The target is a bacterial pyruvate/ketoisovalerate oxidoreductase catalytic domain-containing protein.

Target sequence: MPDKSYTNIVITGVGGQGNVLASQMVALTAAECGFRVTVGETFGASQRGGSVMSHVRLFRHEALGPLIPKGSADIVMGFEPLETLRILKEYGNPGTAVIMNTRPVYPLGVLIGETSYPSLDAVVEVVRRMSRELQTVEATQLAMEAGNAVAANMVMVGALAGSGLLPVAEGDYRRVIAGQFRGEVLDLNLKAFQLGVAAVRPMSIGLVV

Starting binder: MELLKTYNFPDDITVKGFITKNEKTGYRVFMYEIEANKIPESQRRAIVKAINDLLAEFLKRLEAEEKKEEAKQ

This is the structural model for those sequences.
Amino acid sequence: MPDKSYTNIVITGVGGQGNVLASQMVALTAAECGFRVTVGETFGASQRGGSVMSHVRLFRHEALGPLIPKGSADIVMGFEPLETLRILKEYGNPGTAVIMNTRPVYPLGVLIGETSYPSLDAVVEVVRRMSRELQTVEATQLAMEAGNAVAANMVMVGALAGSGLLPVAEGDYRRVIAGQFRGEVLDLNLKAFQLGVAAVRPMSIGLVV
Amino acid sequence: MELLKTYNFPDDITVKGFITKNEKTGYRVFMYEIEANKIPESQRRAIVKAINDLLAEFLKRLEAEEKKEEAKQ
């Protein structure tokens, strides 16, 4: 019998992938659904990495600390494959559900030949073995189909909605998104969101029900 | 953990922003909390603006701390 009164979501990627906007959309939508929400944004910018990570915690009753404890992630949403694996190793457990964008972002050391980036297939295989379920999303490609690769974060939010991992309806996300953007930017983000919803199968793991 | 600011909105909506420290890394962490039962459509933009204003304040502090550390080197 799981004794769950909360859901822990880690959203991770590298700088410039819209991590903060994604966490805001998830947090605001969950709050509109009656959850209390805490978000912790960790910024590696003060160190030499470009890594970013958002801790999103949903709960109804008990106030929780700002950061997700190690090994306690229920969901990892990763905008970058290697960062997803890194975060899964620290915050994940065998029950963790993972939604992962497939487009690598190569760090400077890889680009100048000082280090190597593992193959996508190798990353996917390890992530699959270390998690309850993995669904990959070609979020960058889908964002380009929606009109601009910058909307890959909204594709990933759409994938979270379509996964069914949270008791938050697709329509709730759409209303929140519609409240945050106007004009062509709204059209782009709604299309990206819908492509993300369509890109996944439901991941029924009973995290909040 | 240091409270940056509390925003109160109609209908018992509260947004609080904090700066805290990751004890393992020493890094500063921006945290915010949303407490609400229902968020009317008219409040969504104001709530996101409050979160973004809190984040901007945090980033200014982080930048200032980094400049002080660089000057000491």
């Amino acid at each position: 019998m799981p004794d769950k009164s909360y859901t822990n979501i880690v959203i991770t990627g590298v700088g410039g992938q819209g991590n903060v906007l994604a966490s805001q959309m998830v947090a605001l939508t969950a709050a509109e659904c009656g959850f209390r929400v805490t978000v912790g944004e960790t910024f590696g910018a003060s160190q030499r990495g470009g890594s970013v990570m958002s801790h999103v915690r949903l709960f109804r009753h008990e106030a929780l600390g700002p950061l997700i404890p190690k090994g306690s992630a229920d969901i990892v949403m990763g905008f970058e494959p290697l960062e997803t694996l890194r975060i899964l190793k620290e915050y994940g457990n065998p029950g963790t559900a993972v939604i992962m964008n497939t487009r690598p972002v190569y760090p400077l050391g890889v680009l100048i030949g000082e280090t190597s980036y593992p193959s996508l297939d190798a990353v996917v295989e390890v992530v699959r073995r270390m998690s309850r379920e993995l669904q990959t999303v070609e979020a960058t490609q889908l964002a380009m189909e929606a009109g601009n690769a910058v909307a890959a974060n909204m594709v990933m939010v759409g994938a979270l909605a379509g996964s069914g991992l949270l008791p938050v309806a697709e329509g709730d996300y759409r209303r929140v998104i519609a409240g945050q953007f106007r004009g062509e930017v709204l059209d782009l983000n709604l299309k990206a969101f819908q492509l993300g919803v369509a890109a996944v199968r439901p991941m029924s793991i009973g995290l909040v029900v | 953990m240091e409270l940056l600011k509390t925003y109160n909105f109609p209908d018992d909506i509260t947004v609080k922003g904090f700066i805290t420290k990751n004890e393992k890394t020493g890094y500063r962490v921006f945290m915010y909390e949303i407490e609400a039962n229902k968020i009317p459509e008219s409040q969504r933009r104001a709530i996101v603006k409050a979160i973004n204003d809190l984040l901007a304040e945090f980033l200014k502090r982080l930048e200032a701390e980094e400049k002080k550390e660089e000057a000491k080197q």

All structures and binding changes described here are computational predictions, unconfirmed by experiment.

What does Y32R/I34M/V48I do to the starting binder? Its strand residues Y32 and I34 form backbone hydrogen bonds with target V39 and V37, respectively. Y32 also rests against target V39, I34 against target A27 and A31, and helical V48 against target Q180.

Result: The candidate underperforms badly in silico, so the start remains the incumbent. No reliable complex emerges. Placing arginine against a nonpolar surface may be costly, but the replacements cannot be judged separately.

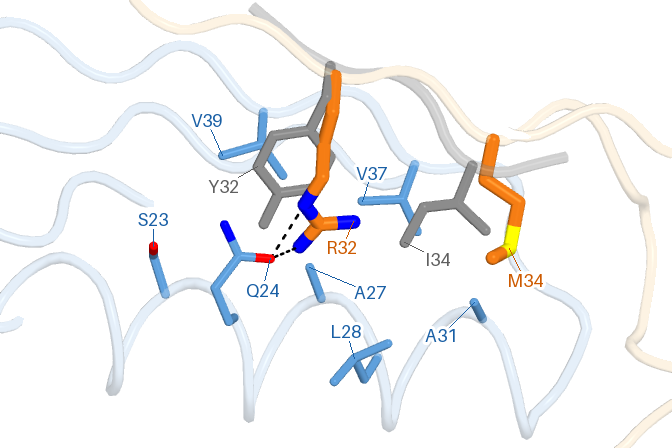
Y32R and I34M near target A27, A31, V37 and V39, with old side chains gray, new ones orange and target residues blue. Dashes in these pictures mark polar contacts in a single prediction; some don't hold up in repeat predictions, and the text doesn't count them.

How does E33V/I51N/N52L fare? On the binder's strand, E33 forms a salt bridge with target R36 and touches target T38. On its helix, I51 leans against target Q24, and N52 hydrogen-bonds to that same glutamine.

Result: The modelled interaction gets much weaker, with no dependable binding geometry. Valine and leucine side chains can supply neither the salt bridge nor the hydrogen bond, which may contribute.

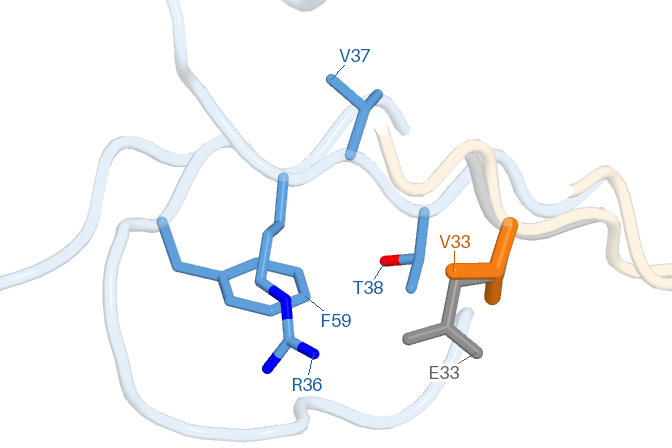
E33V beside target R36, V37, T38 and F59.

What follows from F30A/R44K/I51V? Binder F30 lies against target E41 and pairs with its backbone, while I51 touches target Q24. Helical R44 forms a salt bridge with target E32 and contacts target V176 and the like-charged R175, hydrogen-bonding to the latter's backbone.

Result: The set is predicted to be strongly deleterious, and the binder's placement becomes uncertain. All three side chains shrink, so lost packing is a plausible cause.

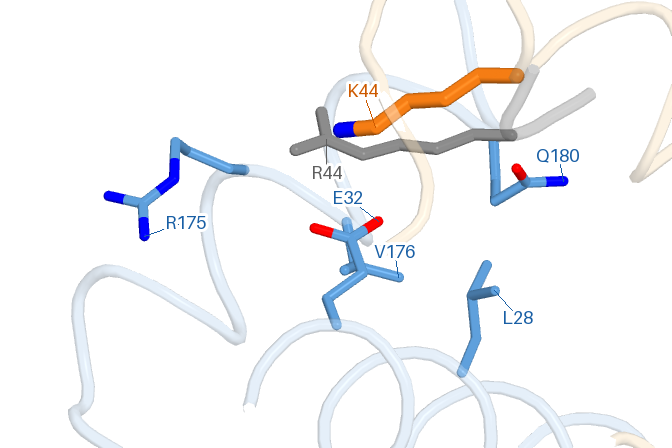
R44K, overlaid on the incumbent's pose, near target E32, R175 and V176.

What is the effect of E33K/E35H? Both binder glutamates sit on the pairing strand and form salt bridges with target R36.

Result: This candidate underperforms by a wide margin in silico and yields no trustworthy complex. The likely problem is electrostatic, since target R36 loses its acidic partners and is offered a positive lysine instead.

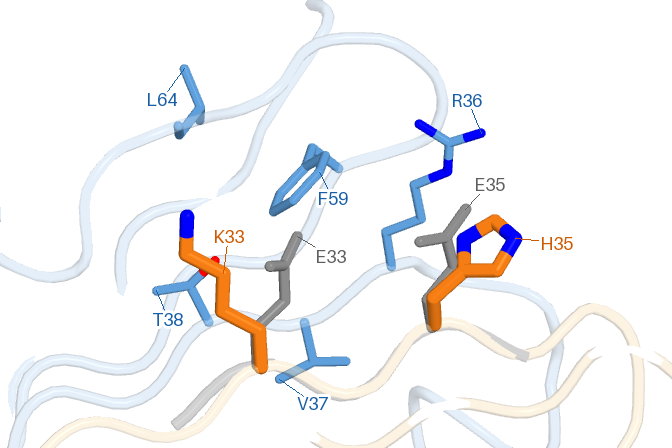
E33K and E35H around target R36, T38 and L64.

How does M31W/L62Q compare? Binder M31, on the strand, sits against target T38 and P66, while L62, on the helix, only grazes target F43.

Result: The pair is predicted to be neutral and is not carried forward. W31 keeps the methionine's partners, and Q62 makes no lasting contact. Position 31 apparently has room for a larger hydrophobic group, and the leucine seems to contribute little.

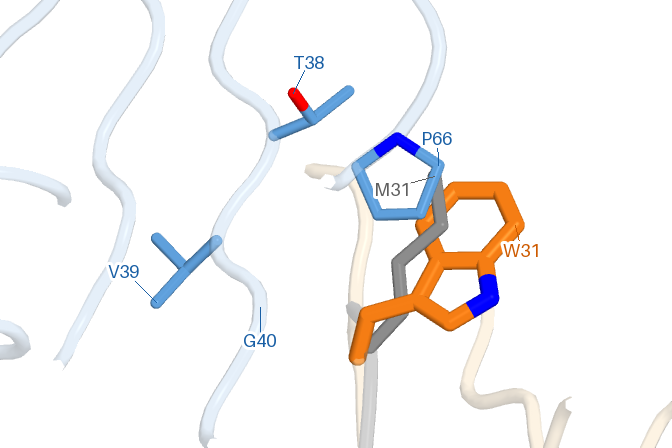
M31W next to target T38, V39, G40 and P66.

What happens with M31R/Y32V/A71L? Binder M31 covers target T38 and P66, and Y32 pairs with target V39. A71, near the end of the binder's helix, has no persistent partner.

Result: The modelled interaction becomes far weaker, and no clear docking is found. The strand replacements are the likelier cause, as one puts charge on a packing surface and the other removes an aromatic ring.

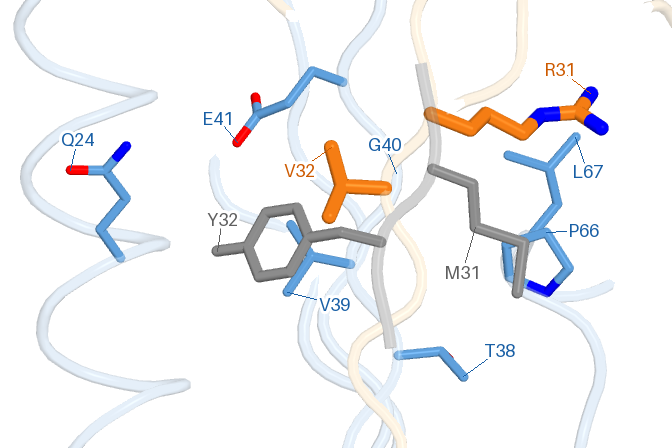
M31R and Y32V with target T38, V39 and P66.

Where does Y32W/E33W/I34E lead? These consecutive binder strand residues meet target V39, target R36 and T38, and target A27, A31 and V37, respectively.

Result: The combination is predicted to be highly deleterious, and its contacts cannot be read reliably. A carboxylate facing the target's alanines would probably shed water without compensation, and the tryptophans may crowd the strand.

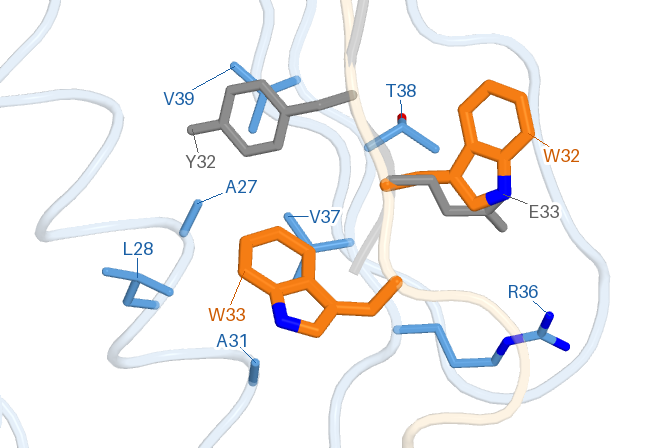
Y32W and E33W alongside target R36, V37, T38 and V39.

How does the binder respond to E33D/I34R/L62F? Its E33 pairs with the charge of target R36, I34 lies on target A27 and A31, and helical L62 brushes target F43.

Result: In silico it underperforms severely, without a credible bound arrangement. Aspartate keeps the negative charge and position 62 is peripheral, so suspicion falls mainly on arginine at the nonpolar site.

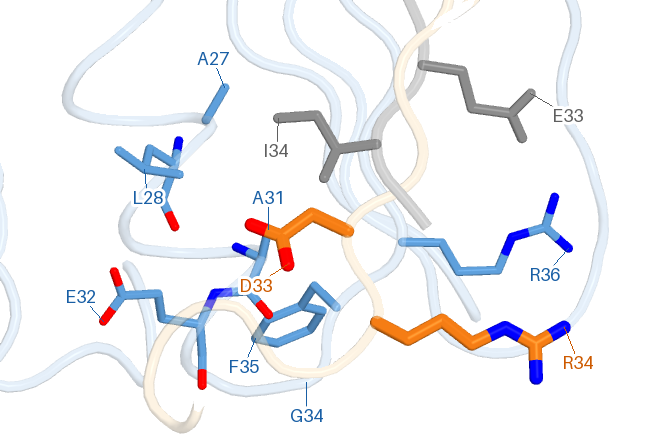
I34R and E33D, superimposed on the incumbent's pose, near target A27, A31 and R36.

What comes of E33K/I34V/L55Q? Binder E33 bridges to target R36, I34 touches target A27 and A31, and L55 extends from the helix to target F43.

Result: The modelled interaction is much weaker, and the binding mode is unresolved. Charge reversal beside target R36 and reduced hydrophobic contact at the other two sites could each be responsible.

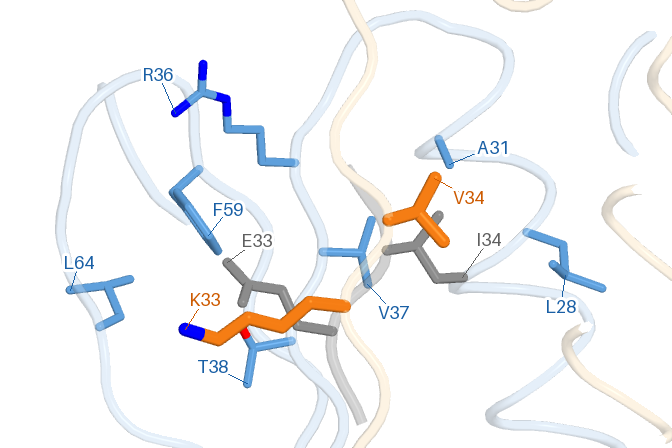
I34V and E33K among target L28, A31, R36 and T38.

What does F30Y/Y32N/E35F change? Along the binder's strand, F30 and Y32 contact target E41 and V39 through both packing and backbone hydrogen bonds, and E35 forms an ion pair with target R36.

Result: A large deleterious effect is predicted, with no convincing complex. Tyrosine is a conservative replacement, so losing the ring at 32 or the charge at 35 seems the more probable cause.

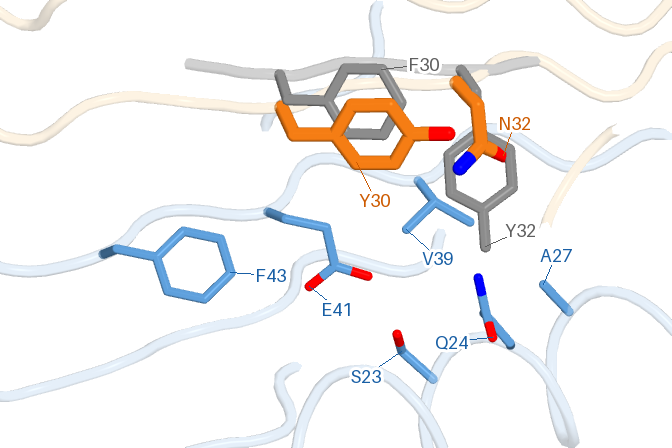
F30Y and Y32N near target Q24, V39, E41 and F43.

How does Y32L/L55S perform? Binder Y32 meets target V39 from the strand, and L55 meets target F43 from the helix.

Result: It underperforms heavily in silico and cannot be placed with confidence. Serine offers little to a phenyl ring, and leucine may be a poor substitute for flat tyrosine. Every candidate replacing Y32 so far fares badly, though none changes it alone.

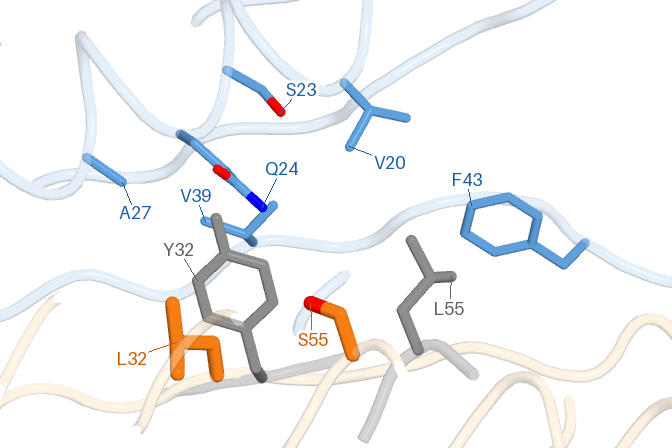
Y32L and L55S facing target Q24, A27, V39 and F43.

What about Y27M/R45E/N52F? Binder strand residue Y27 has no regular target contact. Helical R45 hydrogen-bonds to the backbone of target G179 and lies against the like-charged target R182, while N52 hydrogen-bonds to target Q24.

Result: The modelled interaction gets weaker, and the start is still the incumbent. M27 just reaches target T42, E45 makes no stable contact, and F52 rests on target Q24. The lost hydrogen bonds may explain the decline, as no salt bridge to target R182 appears in exchange.

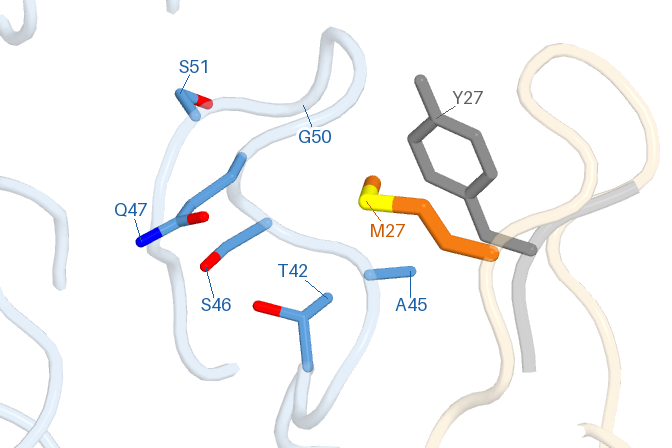
Y27M in the vicinity of target T42, A45 and S46.

What does E23P/K24E do? Both positions lie in a binder loop, where E23 has no consistent target partner and K24 sits close to another positive residue, target K70.

Result: The pair is predicted to be beneficial, and this candidate becomes the incumbent. E24 forms a salt bridge with target K70, while P23 stays out of steady contact. Turning repulsion into attraction is the likely reason, although proline may also stiffen the loop.

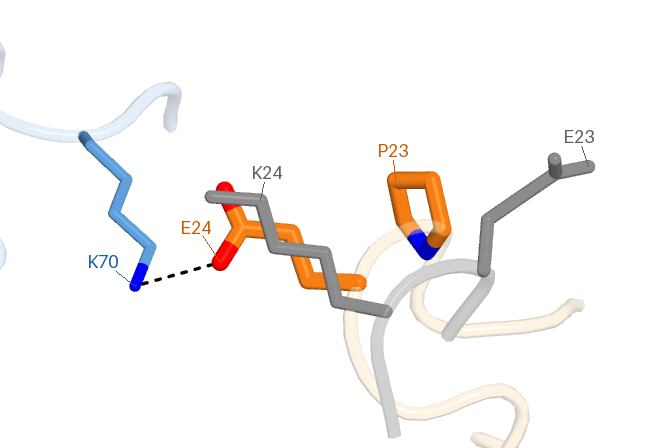
K24E and E23P with target K70.

How does F18Y/R44L/V48Y compare with the new incumbent? Binder F18, on a strand, does not engage the target, and V48 touches target Q180. R44 contacts target L28, E32, R175 and Q180, forming a salt bridge with E32 but sitting near the positive charge of R175.

Result: The candidate outperforms in silico, and all three replacements are carried forward. L44 rests on target V176 and keeps a backbone hydrogen bond to target Q180. Y48 spreads across target L21, Q24, M25, L28 and Q180, while Y18 remains uninvolved. Elsewhere, binder I51 gains contact with target L28, and E33 loses its salt bridge to target R36. Added nonpolar packing and relief of repulsion plausibly outweigh the lost ion pairs.

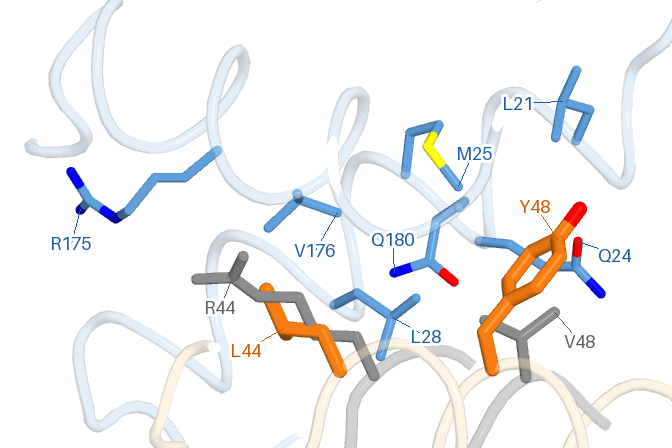
R44L and V48Y amid target Q24, M25, L28, R175, V176 and Q180.

What is the outcome of Y27K/L44V/Y48V? In the incumbent, Y27 touches target A45, L44 sits on target V176, and Y48 covers target L21, Q24, M25, L28 and Q180.

Result: The modelled interaction gets stronger, making this candidate the incumbent. V44 nestles against target V176, G179 and Q180, V48 retains only target Q180, and K27 has no lasting contact. Binder I39 gains a backbone hydrogen bond to target E32, binder E41 reaches target A178 and G179, and binder E24 is no longer near the like-charged target E90. Some packing by binder E35 and I51 is lost. The smaller valine at 44 may let the helix seat more closely, and the broad contacts of Y48 appear dispensable.

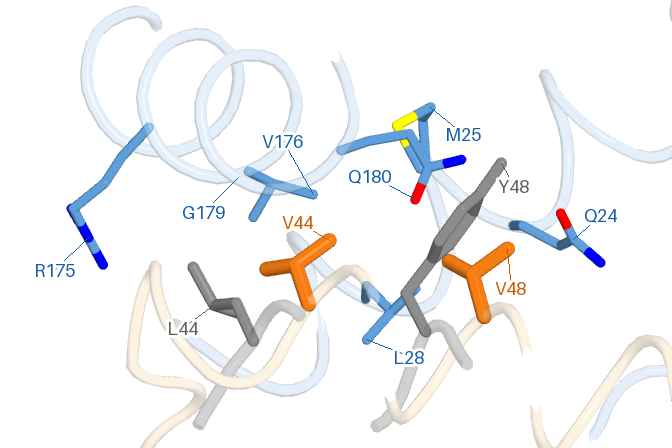
Y48V and L44V near target L28, V176, G179 and Q180.

How does N22W/E33Q/I34V fare? These binder residues all lie on strands. N22 touches target L67, E33 now only skims target V37 and T38, and I34 sits against target A27, L28 and A31.

Result: The set is predicted to be strongly deleterious, so the incumbent stays. W22 contacts target T42, M53, H55 and L67, and Q33 makes only glancing contacts. V34 keeps its backbone pairing but no longer reaches target A27. Binder I39 also loses target A31, and binder F58 loses target F43. The bulky tryptophan may shift the binder, or valine may underfill its site, but the contacts do not settle why the drop is so large.

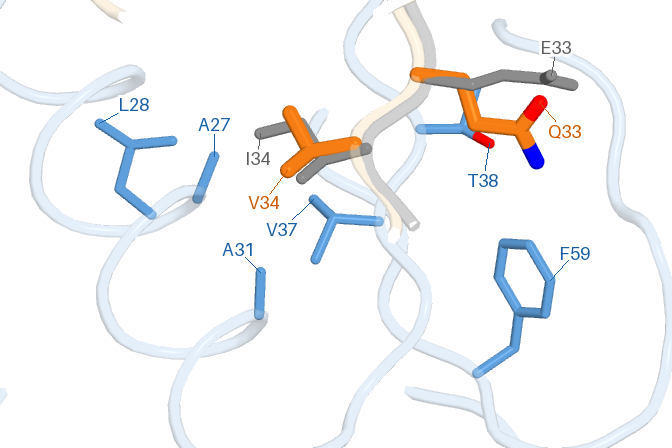
I34V and E33Q beside target A27, L28, A31, V37 and T38.

The best design overall carries F18Y/E23P/K24E/Y27K/R44V. It far outperforms the start in silico, and its interface is predicted with confidence.

Final binder: MELLKTYNFPDDITVKGYITKNPETGKRVFMYEIEANKIPESQVRAIVKAINDLLAEFLKRLEAEEKKEEAKQ

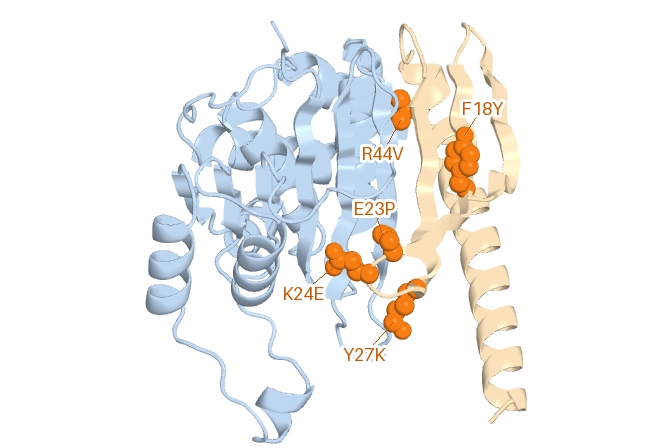
The whole final complex, with the target pale blue, the binder pale orange and side chains that differ from the start as orange spheres.

The predictions favor a binder strand whose F30, Y32 and I34 pair with the backbone of target E41, V39 and V37. Tyrosine at 32 and isoleucine at 34 appear worth keeping, the latter joining binder I39 and I47 on the nonpolar patch around target L28. Position 31 accepts methionine or tryptophan. Glutamates at binder positions 24 and 35 suit target K70 and R36, whereas the salt bridge from 33 seems optional.

On the binder's helix, the models prefer a compact hydrophobic residue at 44 against target V176, G179 and Q180, and valine suffices at 48. They also favor a hydrogen-bonding side chain at 52 for target Q24, and hydrophobic residues at 55 and 58 around target F43.

The predictions argue against positive charge facing target R36, K70 or R175, charged residues at binder positions 31, 32 or 34, and polar ones at 55. Because every candidate combines replacements, these preferences for individual positions remain inferences.